# Side-chain substitutions in a nanobody directed at a type 11 methyltransferase

The surface covered by this nanobody lay on a type 11 methyltransferase from Alphaproteobacteria. It comprised loops bearing acidic residues, a helix presenting two arginines and a tryptophan, and a largely hydrophobic loop toward the C terminus. Every structure described here, like every gain, loss or tie in binding, was computed rather than measured.

Target sequence: MRLDVTEFRAFYDSPLGAVTRRLLRRRLREMWPDLHGLTLLGLGYATPFLRPFRDSETRVIALMPGPQGVTRWPRRGPAAVALSEETLLPLADGSVDRILLLHELELATDLRPLLREIWRVLAPEGRILAVVPNRRGIWARLDITPFGAGQPFSLGQIEQTLRGAMFEPRRSLPALYLPPTRRRFLLRTAPFWERLGSRWSKGFAGVWLVEASKSLYALTPPGERASARIPLKNKVLVPSARRSDPASETARRGG

Starting binder sequence: QVQLQESGGGLVQAGGSLRLSCAASGFSISTYLIGWYRQAPGKEREFVAAISSGGRTGYADSVKGRFTISRDNAKNTVYLQMNSLKPEDTAVYYCAAINQYGTPYPKYWGQGTQVTVSS

Predicted starting complex, target first:
């Protein structure tokens, strides 16, 4: 079920949404401290999280899927957002250095064509950063925020999905331990919940932040490797015994 | 017929340089991501460098700063300039073409060229 753009805007304009934006922006900056000289693409409803990366030397583009709709961003000055079909992005091959995915993967109709397009537009040394609701977290189980929409992921599920689409997961961060609430005085306890959760219950975070690179190390599809069984590698680079063995080689990288 | 042909391999002393070429025939490289891969004896084939159809490049960490990939679409050829070579760079080097609009796996492979770095 895909949400409309006005529902996302209403959430991020609410007190809970503002706290959520602040907490996630901090974690996003921790993973990507500086994008100087790079092109950043936001997919889905990513615009609340793109502003901290805007500067005179970072090109920032936002694309919103057609069924979601589009709203002007920034609110003042020239628009930097467009509607796009998510399986046919209006961007050249290998043209984008960083892709931020928010409210995108869990809401997609079909992940394979979407991830294939993301792979196409991502530069060879580019990175994606996906923010997905955690299947074990309370945010994914409640429908009072947009993080309760769509199909949530466990960390293993999102990593497996990315590998199947020729991305290699590099690192992950859990975030959003604050219980979702509309009561303003309880929102002031956000730092306490983030500290407590990060120490004692990381598996119950509201979201996973997963950074992945374009996988140029894998030489065969994962399913074919299992059935063909000839080593190739790093960690997935993979191939050697077969590649130097006429009879018929292990890998990496994932890989 | 479709073919990738590597050349420029050989024996070189540590610290030396080589330039590999990958010439394509039977198809145009202009819409392909071209990658260099290498395989040392008893090891799995590993990624070295890639160049997208638009000219953006990427390198494995082990070669970054030492190797430079480039393309010349008019000559239908991709080059790998290898500087500051180390004995661990010894391998058979293969080029591969990945269609950026099709499956994200190498569609075409070259025959390979041997690079040997002596200490």
């Amino acid at each position: 079920m895909r949400l409309d753009v006005t529902e996302f805007r209403a959430f991020y304009d609410s007190p809970l949404g503002a706290v959520t934006r602040r907490l996630l922006r901090r974690r996003l900056r921790e993973m990507w401290p500086d994008l100087h000289g790079l092109t950043l693409l936001g997919l889905g409803y990513a615009t609340p999280f793109l502003r901290p990366f805007r500067d005179s030397e970072t090109r920032v583009i936002a694309l919103m899927p057609g069924p979601q709709g589009v709203t002007r961003w920034p609110r003042r000055g020239p628009a930097a957002v467009a509607l796009s079909e998510e399986t046919l992005l209006p961007l050249a091959d290998g043209s984008v250095d960083r892709i931020l995915l928010l409210h995108e993967l869990e809401l997609a109709t079909d992940l394979r064509p979407l991830l294939r397009e993301i792979w196409r537009v991502l530069a060879p040394e580019g990175r994606i950063l996906a923010v997905v609701p955690n299947r074990r977290g309370i945010w994914a189980r409640l429908d009072i925020t947009p993080f309760g929409a769509g199909q949530p992921f466990s960390l293993g599920q999102i990593e497996q999905t990315l590998r199947g689409a020729m991305f290699e997961p590099r690192r992950s961060l859990p975030a959003l331990y604050l219980p979702p609430t509309r009561r303003r005085f309880l929102l002031r306890t956000a730092p306490f919940w983030e500290r407590l959760g990060s120490r004692w219950s990381k598996g119950f975070a509201g979201v996973w932040l997963v950074e992945a690179s374009k996988s140029l190390y894998a030489l065969t599809p994962p399913g074919e490797r299992a059935s063909a069984r000839i080593p190739l590698k790093n960690k997935v680079l993979v191939p050697s015994a077969r590649r130097s063995d006429p009879a018929s080689e292990t890998a990496r990288r994932g890989g | 017929q479709v073919q990738l042909q590597e050349s420029g391999g050989g024996l070189v002393q540590a610290g030396g340089s080589l330039r590999l070429s990958c010439a394509a025939s039977g198809f145009s490289i202009s819409t392909y991501l071209i990658g260099w891969y290498r395989q040392a004896p008893g090891k799995e084939r590993e990624f070295v460098a890639a160049i997208s159809s638009g000219g953006r490049t990427g390198y494995a960490d082990s070669v970054k700063g030492r190797f430079t990939i480039s393309r010349d679409n008019a000559k239908n050829t991709v080059y790998l300039q290898m500087n500051s070579l180390k004995p661990e760079d010894t391998a058979v080097y293969y080029c591969a073409a990945i269609n950026q609009y099709g499956t994200p796996y190498p569609k075409y492979w070259g025959q390979g060229t041997q690079v040997t770095v002596s200490s």

Residues were numbered sequentially along each chain, without an antibody numbering scheme. In the starting model, the binder's CDR2 and nearby Lys64 met the acidic loops at target Asp93, Asp97 and Glu125. CDR3 lay against target Arg116, Trp119 and Arg120 in the helix and reached Met166. Binder Leu33, Tyr37, Arg45, Phe47 and Trp109 covered the hydrophobic loop around target Leu216 and Leu219. This design served as the first running best.

## 1. Positions 33 and 59

With leucine 33 to tyrosine and tyrosine 59 to asparagine, the complex was predicted to be far looser than with the running best. Binder Leu33 had rested against target Leu216, and the backbone of binder Tyr59 had hydrogen-bonded to target Glu125. No reliable pose emerged, so crowding by the larger ring at position 33 remained a conjecture.

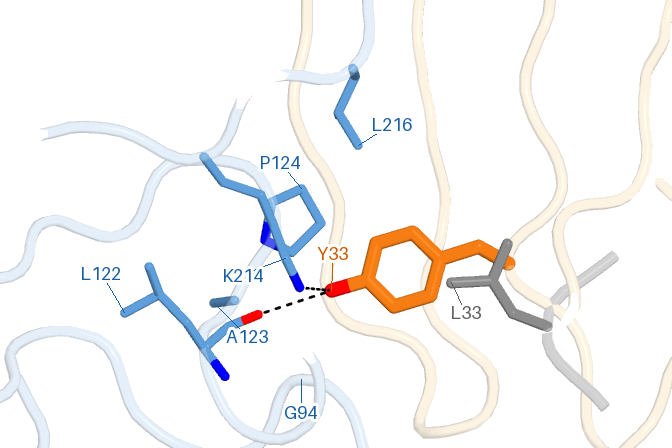
Leucine 33 to tyrosine, with the old side chain gray, the new one orange, and target residues including Pro124, Lys214 and Leu216 blue. Dashes in these pictures mark polar contacts in a single prediction; the description keeps to bonds found in a majority of the models.

## 2. Positions 56 and 104

The computed affinity conferred by arginine 56 to leucine and proline 104 to alanine trailed far behind that of the running best. Although the variant could not be placed with confidence, leucine could not reproduce the arginine's salt bridge with target Asp97 or its hydrogen bond to the Ser95 backbone. Alanine also offered less surface than proline to target Trp119 and Met166.

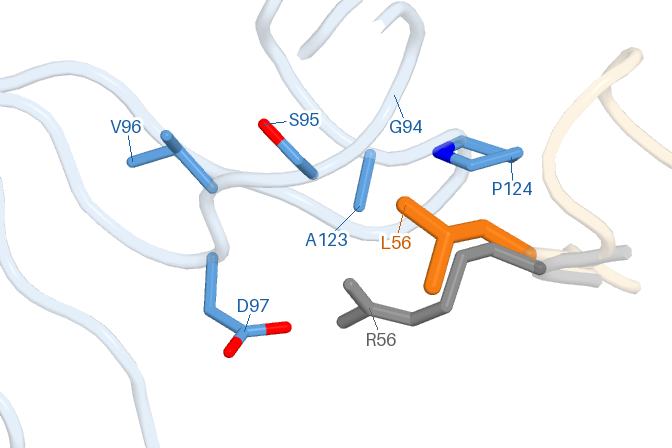
Arginine 56 to leucine, laid onto the earlier pose, near target Ser95, Asp97 and Ala123.

## 3. Position 58

Glycine 58 to asparagine was predicted to leave the binder far less able to bind. The glycine had only grazed target Pro124 and Glu125, and the variant gave no dependable pose. The site may have lacked room for a side chain, or required a backbone conformation that glycine adopts most easily.

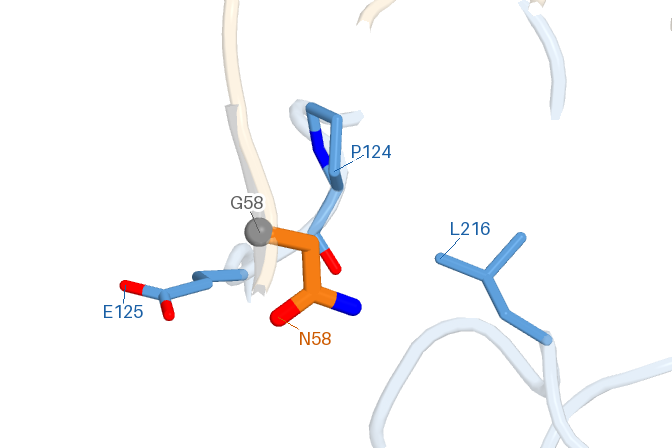
Glycine 58 to asparagine, laid onto the earlier pose, near target Pro124 and Glu125.

## 4. Position 57

Threonine 57 to asparagine was evaluated for its effect on binding, and the prediction was about neutral. The pose shifted, but both polar residues merely brushed target Pro124 and Glu125, suggesting that little depended on the choice between them. The starting design remained the running best.

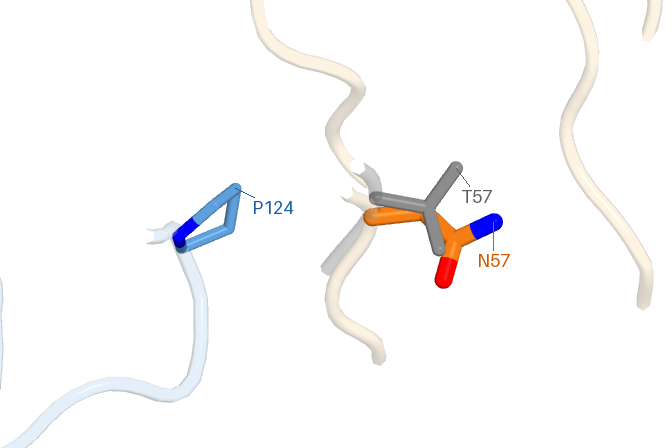
Threonine 57 to asparagine beside target Pro124.

## 5. Positions 101 and 103

The variant combining tyrosine 101 to glutamate with threonine 103 to serine was a stronger predicted binder and became the running best. Like the tyrosine, binder Glu101 lay against target Arg120, whose positive charge may have suited it, but it also approached the negative Asp93. Residue 103 still only skimmed target Arg116. As the pose moved, binder Ser53 lost its hydrogen bond to target Asp93, and binder Tyr37 left target Leu219. The contacts did not readily explain the gain.

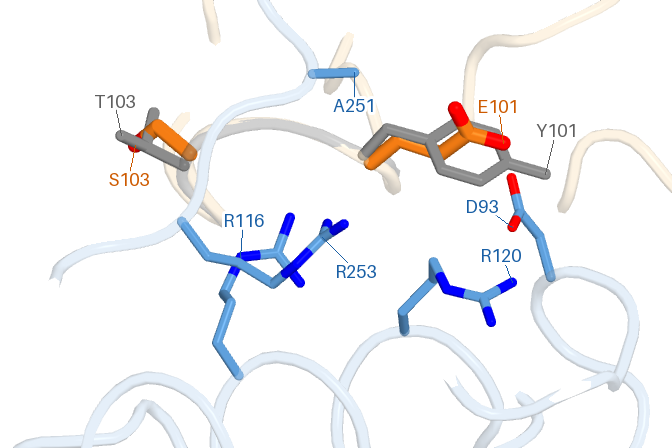
Tyrosine 101 to glutamate and threonine 103 to serine near target Asp93, Arg116 and Arg120, with the old binder laid onto the new pose.

## 6. Position 103

On changing serine 103 to glutamate, affinity was expected to decrease. Despite its complementary charge, the glutamate hardly engaged target Arg116. The binder shifted and regained some CDR2 contacts, but its Asn99 and Gln100 lost their backbone hydrogen bonds to target Arg116, and its Glu101 left target Arg120. This loosening of CDR3 probably outweighed the gains.

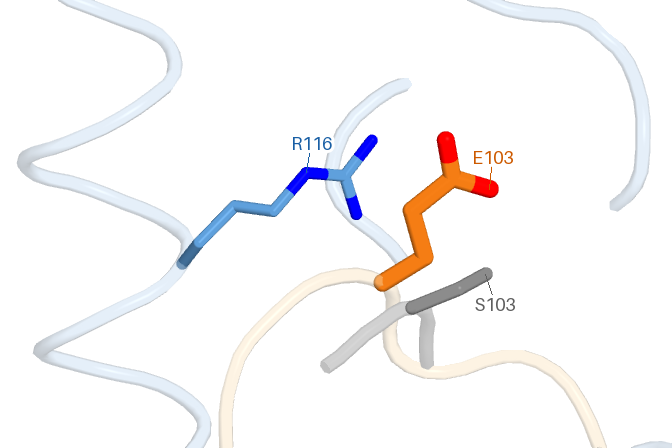
Serine 103 to glutamate beside target Arg116.

## 7. Position 52

The complex bearing serine 52 to aspartate was modelled as about as tight as that of the running best. Either residue sat against target Pro124. Binder Arg56 gained a hydrogen bond to the backbone of target Gly94 without evident benefit, and the serine was kept.

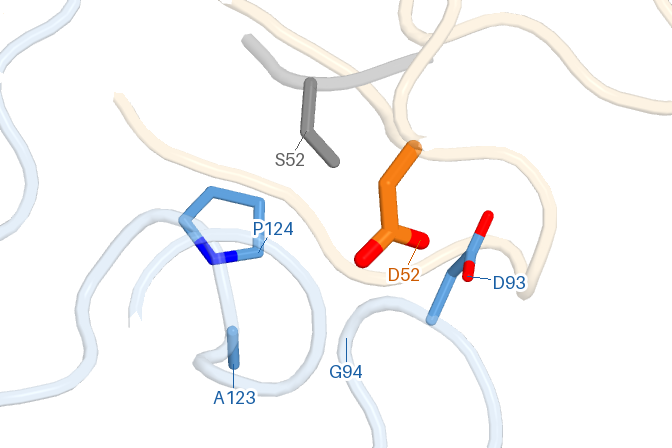
Serine 52 to aspartate near target Asp93, Gly94 and Pro124.

## 8. Positions 33 and 100

The predicted affinity conferred by leucine 33 to tyrosine and glutamine 100 to lysine fell far below that of the running best. The leucine had contacted target Leu216, while the glutamine had lain against target Asp93 and bonded through its backbone to Arg116. Both variants containing Tyr33 lacked a reliable pose, which cast suspicion on the bulky ring, although it was never tested alone.

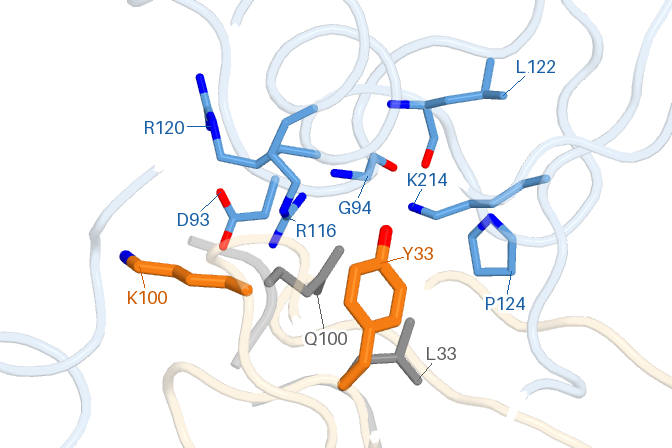
Leucine 33 to tyrosine and glutamine 100 to lysine, laid onto the earlier pose, near target Asp93, Arg116 and Lys214.

## 9. Position 102

Glycine 102 to glutamate was predicted to leave the binder better able to bind, and was carried forward. The backbone hydrogen bonds from binder residues 99 and 102 to target Arg116 disappeared, and the glutamate scarcely touched that arginine. In the shifted pose, however, binder Gln100 met target Trp119 and bonded to the Arg120 backbone, while binder Pro106 reached target Leu219. The benefit may have come from this reseating of CDR3, or from negative charge near a basic surface.

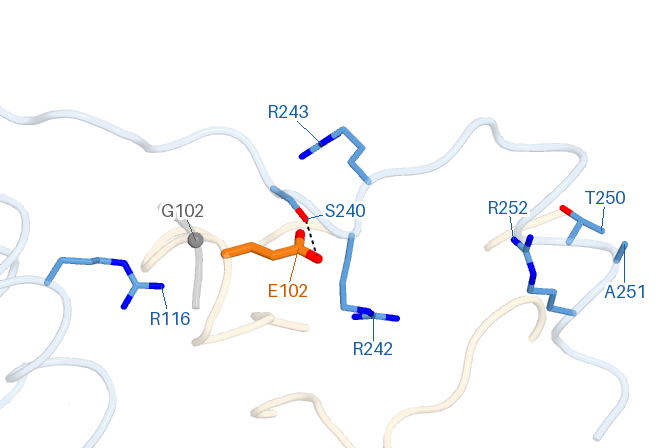
Glycine 102 to glutamate with target Arg116, Arg242 and Arg243.

## 10. Positions 102 and 105

Glutamate 102 to leucine and tyrosine 105 to glutamate were assessed together, and their computed effect on binding was unfavorable. Binder Leu102 stayed at the fringe of target Arg116. The tyrosine had covered target Met166, whereas its replacement made no lasting contact, as might be expected of a carboxylate offered to a nonpolar side chain. Binder Pro106 also lost target Leu219.

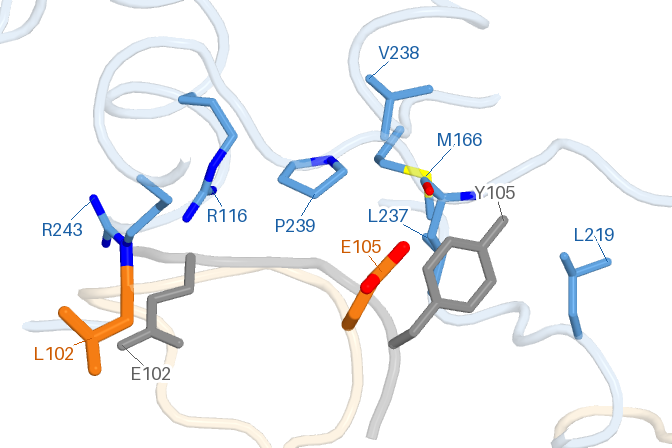
Glutamate 102 to leucine and tyrosine 105 to glutamate with target Arg116, Met166 and Leu219.

## 11. Positions 101 and 107

With glutamate 101 to arginine and lysine 107 to glutamine, the variant was a stronger predicted binder and became the running best. The charge reversal replaced a likely repulsion from target Asp93 with a salt bridge, though it put like charge beside target Arg120. Binder Gln100 exchanged its hydrogen bond to the target's Arg120 backbone for one to Lys214. Residue 107 had no stable contact in either form, so the arginine was the more plausible contributor, although this pairing did not isolate it.

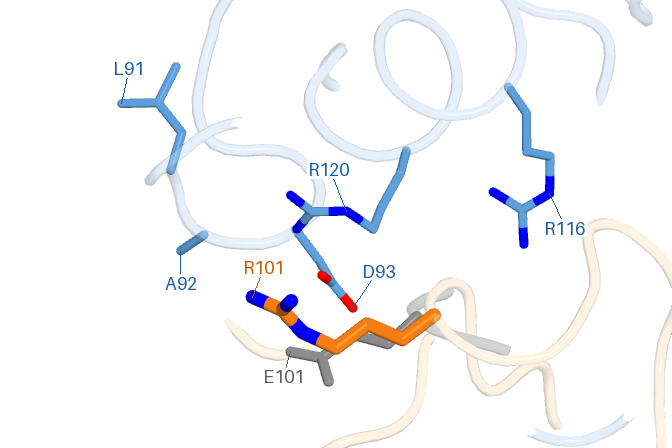
Glutamate 101 to arginine near target Asp93 and Arg120, with the old binder laid onto the new pose.

## 12. Position 101

On returning arginine 101 to tyrosine, affinity was expected to fall. The ring lay against target Asp93 and Arg120 and hydrogen-bonded to the latter, but the salt bridge was gone. This single substitution suggested that pairing with Asp93 was worth more than relieving the repulsion from Arg120.

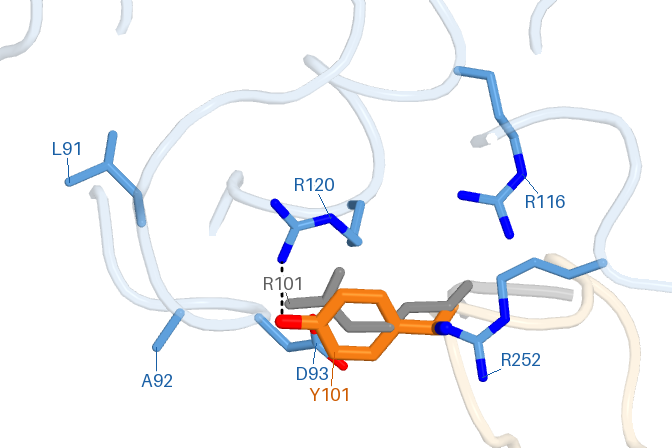
Arginine 101 to tyrosine near target Asp93, Arg116 and Arg120.

## 13. Positions 105 and 108

The complex bearing tyrosine 105 to phenylalanine and tyrosine 108 to valine was predicted to be about as tight as that of the running best, and neither substitution was kept. The phenylalanine preserved contact with target Met166 and Leu219 and extended it to Thr220 and Pro221, implying that the hydroxyl was dispensable here. Binder residue 108 made no persistent contact before or after.

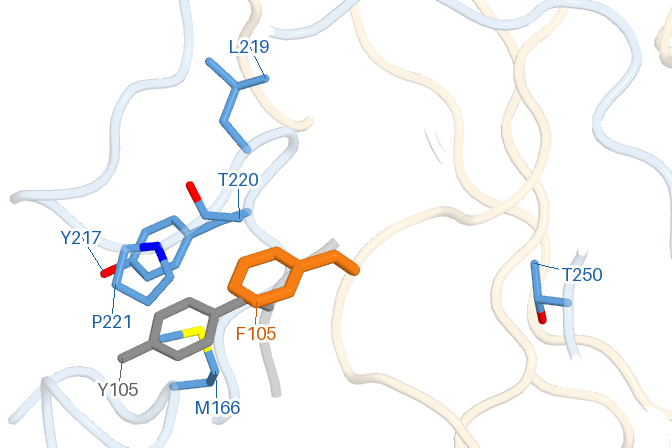
Tyrosine 105 to phenylalanine with target Met166, Leu219, Thr220 and Pro221.

## 14. Positions 56 and 103

The modelled affinity conferred by arginine 56 to leucine and serine 103 to glutamine trailed that of the running best. Leucine settled against target Ser95 and Ala123 but gave up the Asp97 salt bridge and the Ser95 hydrogen bond, a probable source of the decline. The new glutamine only grazed target Arg116 and Trp119. Among other rearrangements, binder Tyr37 and Arg45 lost contact with target Ala218.

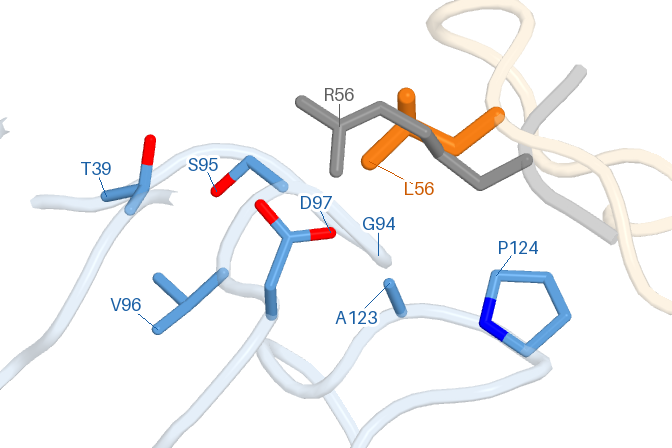
Arginine 56 to leucine near target Ser95, Asp97 and Ala123.

## 15. Positions 101 and 103

Arginine 101 to leucine with serine 103 to threonine was predicted to leave the binder much less able to bind. Leucine still rested on target Arg120 but had no charge to pair with Asp93, again pointing to the value of that salt bridge. Threonine remained marginal to target Arg116, and its share of the loss could not be separated.

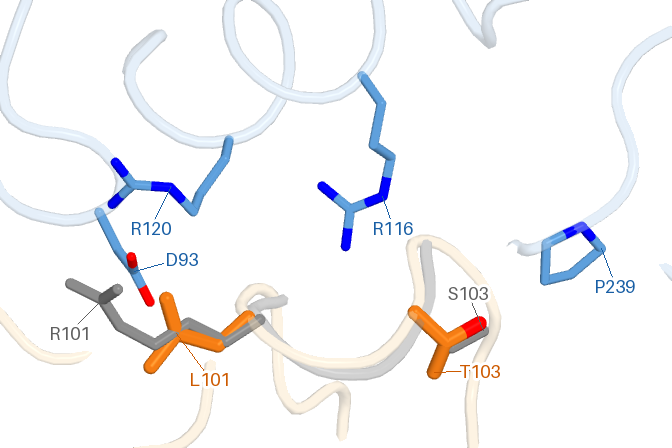
Arginine 101 to leucine and serine 103 to threonine near target Asp93, Arg116 and Arg120, with the old binder laid onto the new pose.

## 16. Positions 58 and 102

Glycine 58 to aspartate and glutamate 102 to leucine were evaluated jointly, and the prediction for binding was strongly unfavorable. The aspartate pressed against target Pro124 and Glu125. That glutamate lost its bonds to binder Tyr59 and Lys64 and paired with binder Arg56 instead. As with asparagine earlier, a side chain at position 58 appeared disruptive, though binder Leu102, still hardly touching target Arg116, may have contributed.

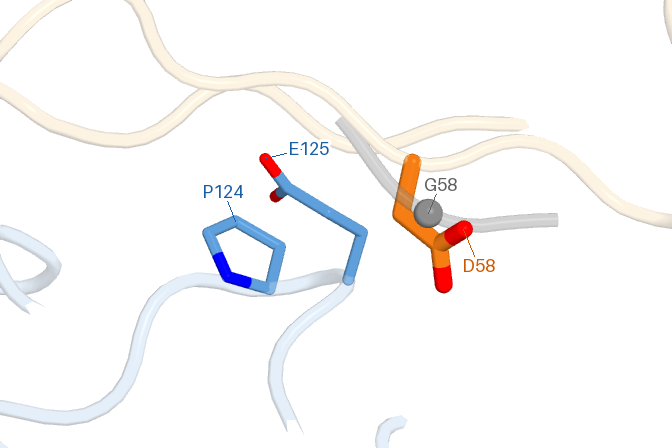
Glycine 58 to aspartate beside target Pro124 and Glu125.

## 17. Positions 105 and 106

The variant pairing tyrosine 105 to phenylalanine with proline 106 to asparagine was a far weaker predicted binder than the running best. The ring no longer held target Met166 and Leu219, and the proline's light contact with target Thr220 vanished. Because phenylalanine had been tolerated in variant 13, the likelier cause was removal of the proline, whose rigidity may have positioned the neighbouring ring.

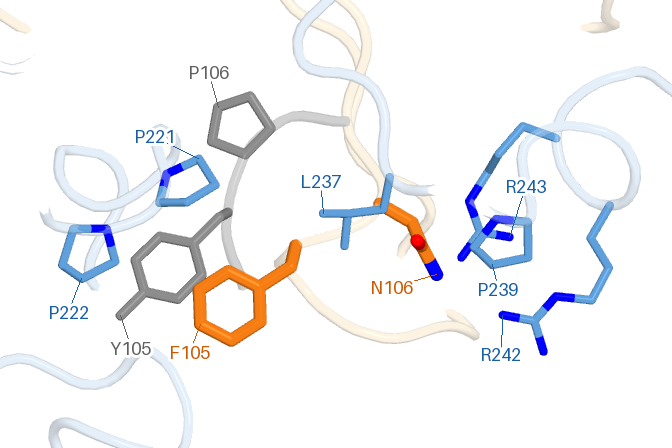
Tyrosine 105 to phenylalanine and proline 106 to asparagine with target Pro221 and Pro222, the old binder laid onto the new pose.

## The preferred design and the requirements of the target

Variant 11 was the best design overall and was predicted to bind far better than the start. Its substitutions all lay in CDR3: tyrosine 101 to arginine, glycine 102 to glutamate, threonine 103 to serine and lysine 107 to glutamine.

Final binder sequence: QVQLQESGGGLVQAGGSLRLSCAASGFSISTYLIGWYRQAPGKEREFVAAISSGGRTGYADSVKGRFTISRDNAKNTVYLQMNSLKPEDTAVYYCAAINQRESPYPQYWGQGTQVTVSS

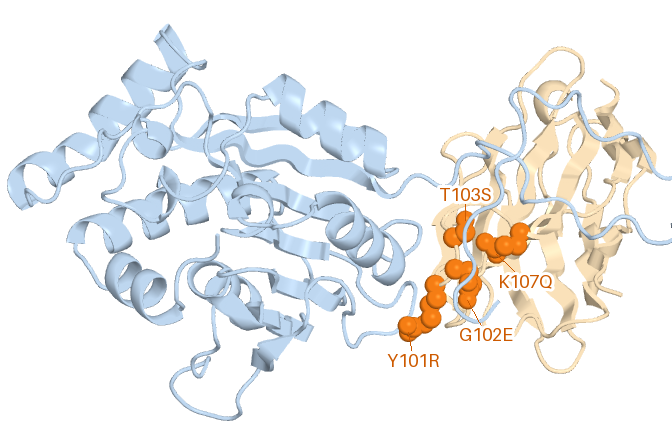
The final complex, with the target pale blue, the binder pale orange, and side chains that differ from the start as orange spheres.

The predictions favored positive side chains facing the acidic loops, most clearly binder Arg101 against target Asp93 and probably binder Arg56 against target Asp97. Binder Lys64, which was never varied, paired with target Glu125. The nonpolar surface was covered by binder Leu33 and framework residues around target Leu216 and Ala218, binder Pro104 at target Trp119 and Met166, and an aromatic residue 105 at target Met166 and Leu219. Binder Gln100 linked the target's helix to its Lys214 through hydrogen bonds.

At binder positions with little direct contact, the predictions favored Gly58, Glu102, Ser103 and probably Pro106, perhaps for their influence on loop placement, while positions 52 and 57 tolerated the polar replacements tried. They argued directly against asparagine at 58, tyrosine in place of arginine at 101, and glutamate at 103. On the less certain evidence of paired substitutions, they also disfavored tyrosine at 33, leucine at 56, 101 or 102, lysine at 100, alanine at 104, and an acidic residue at 58 or 105.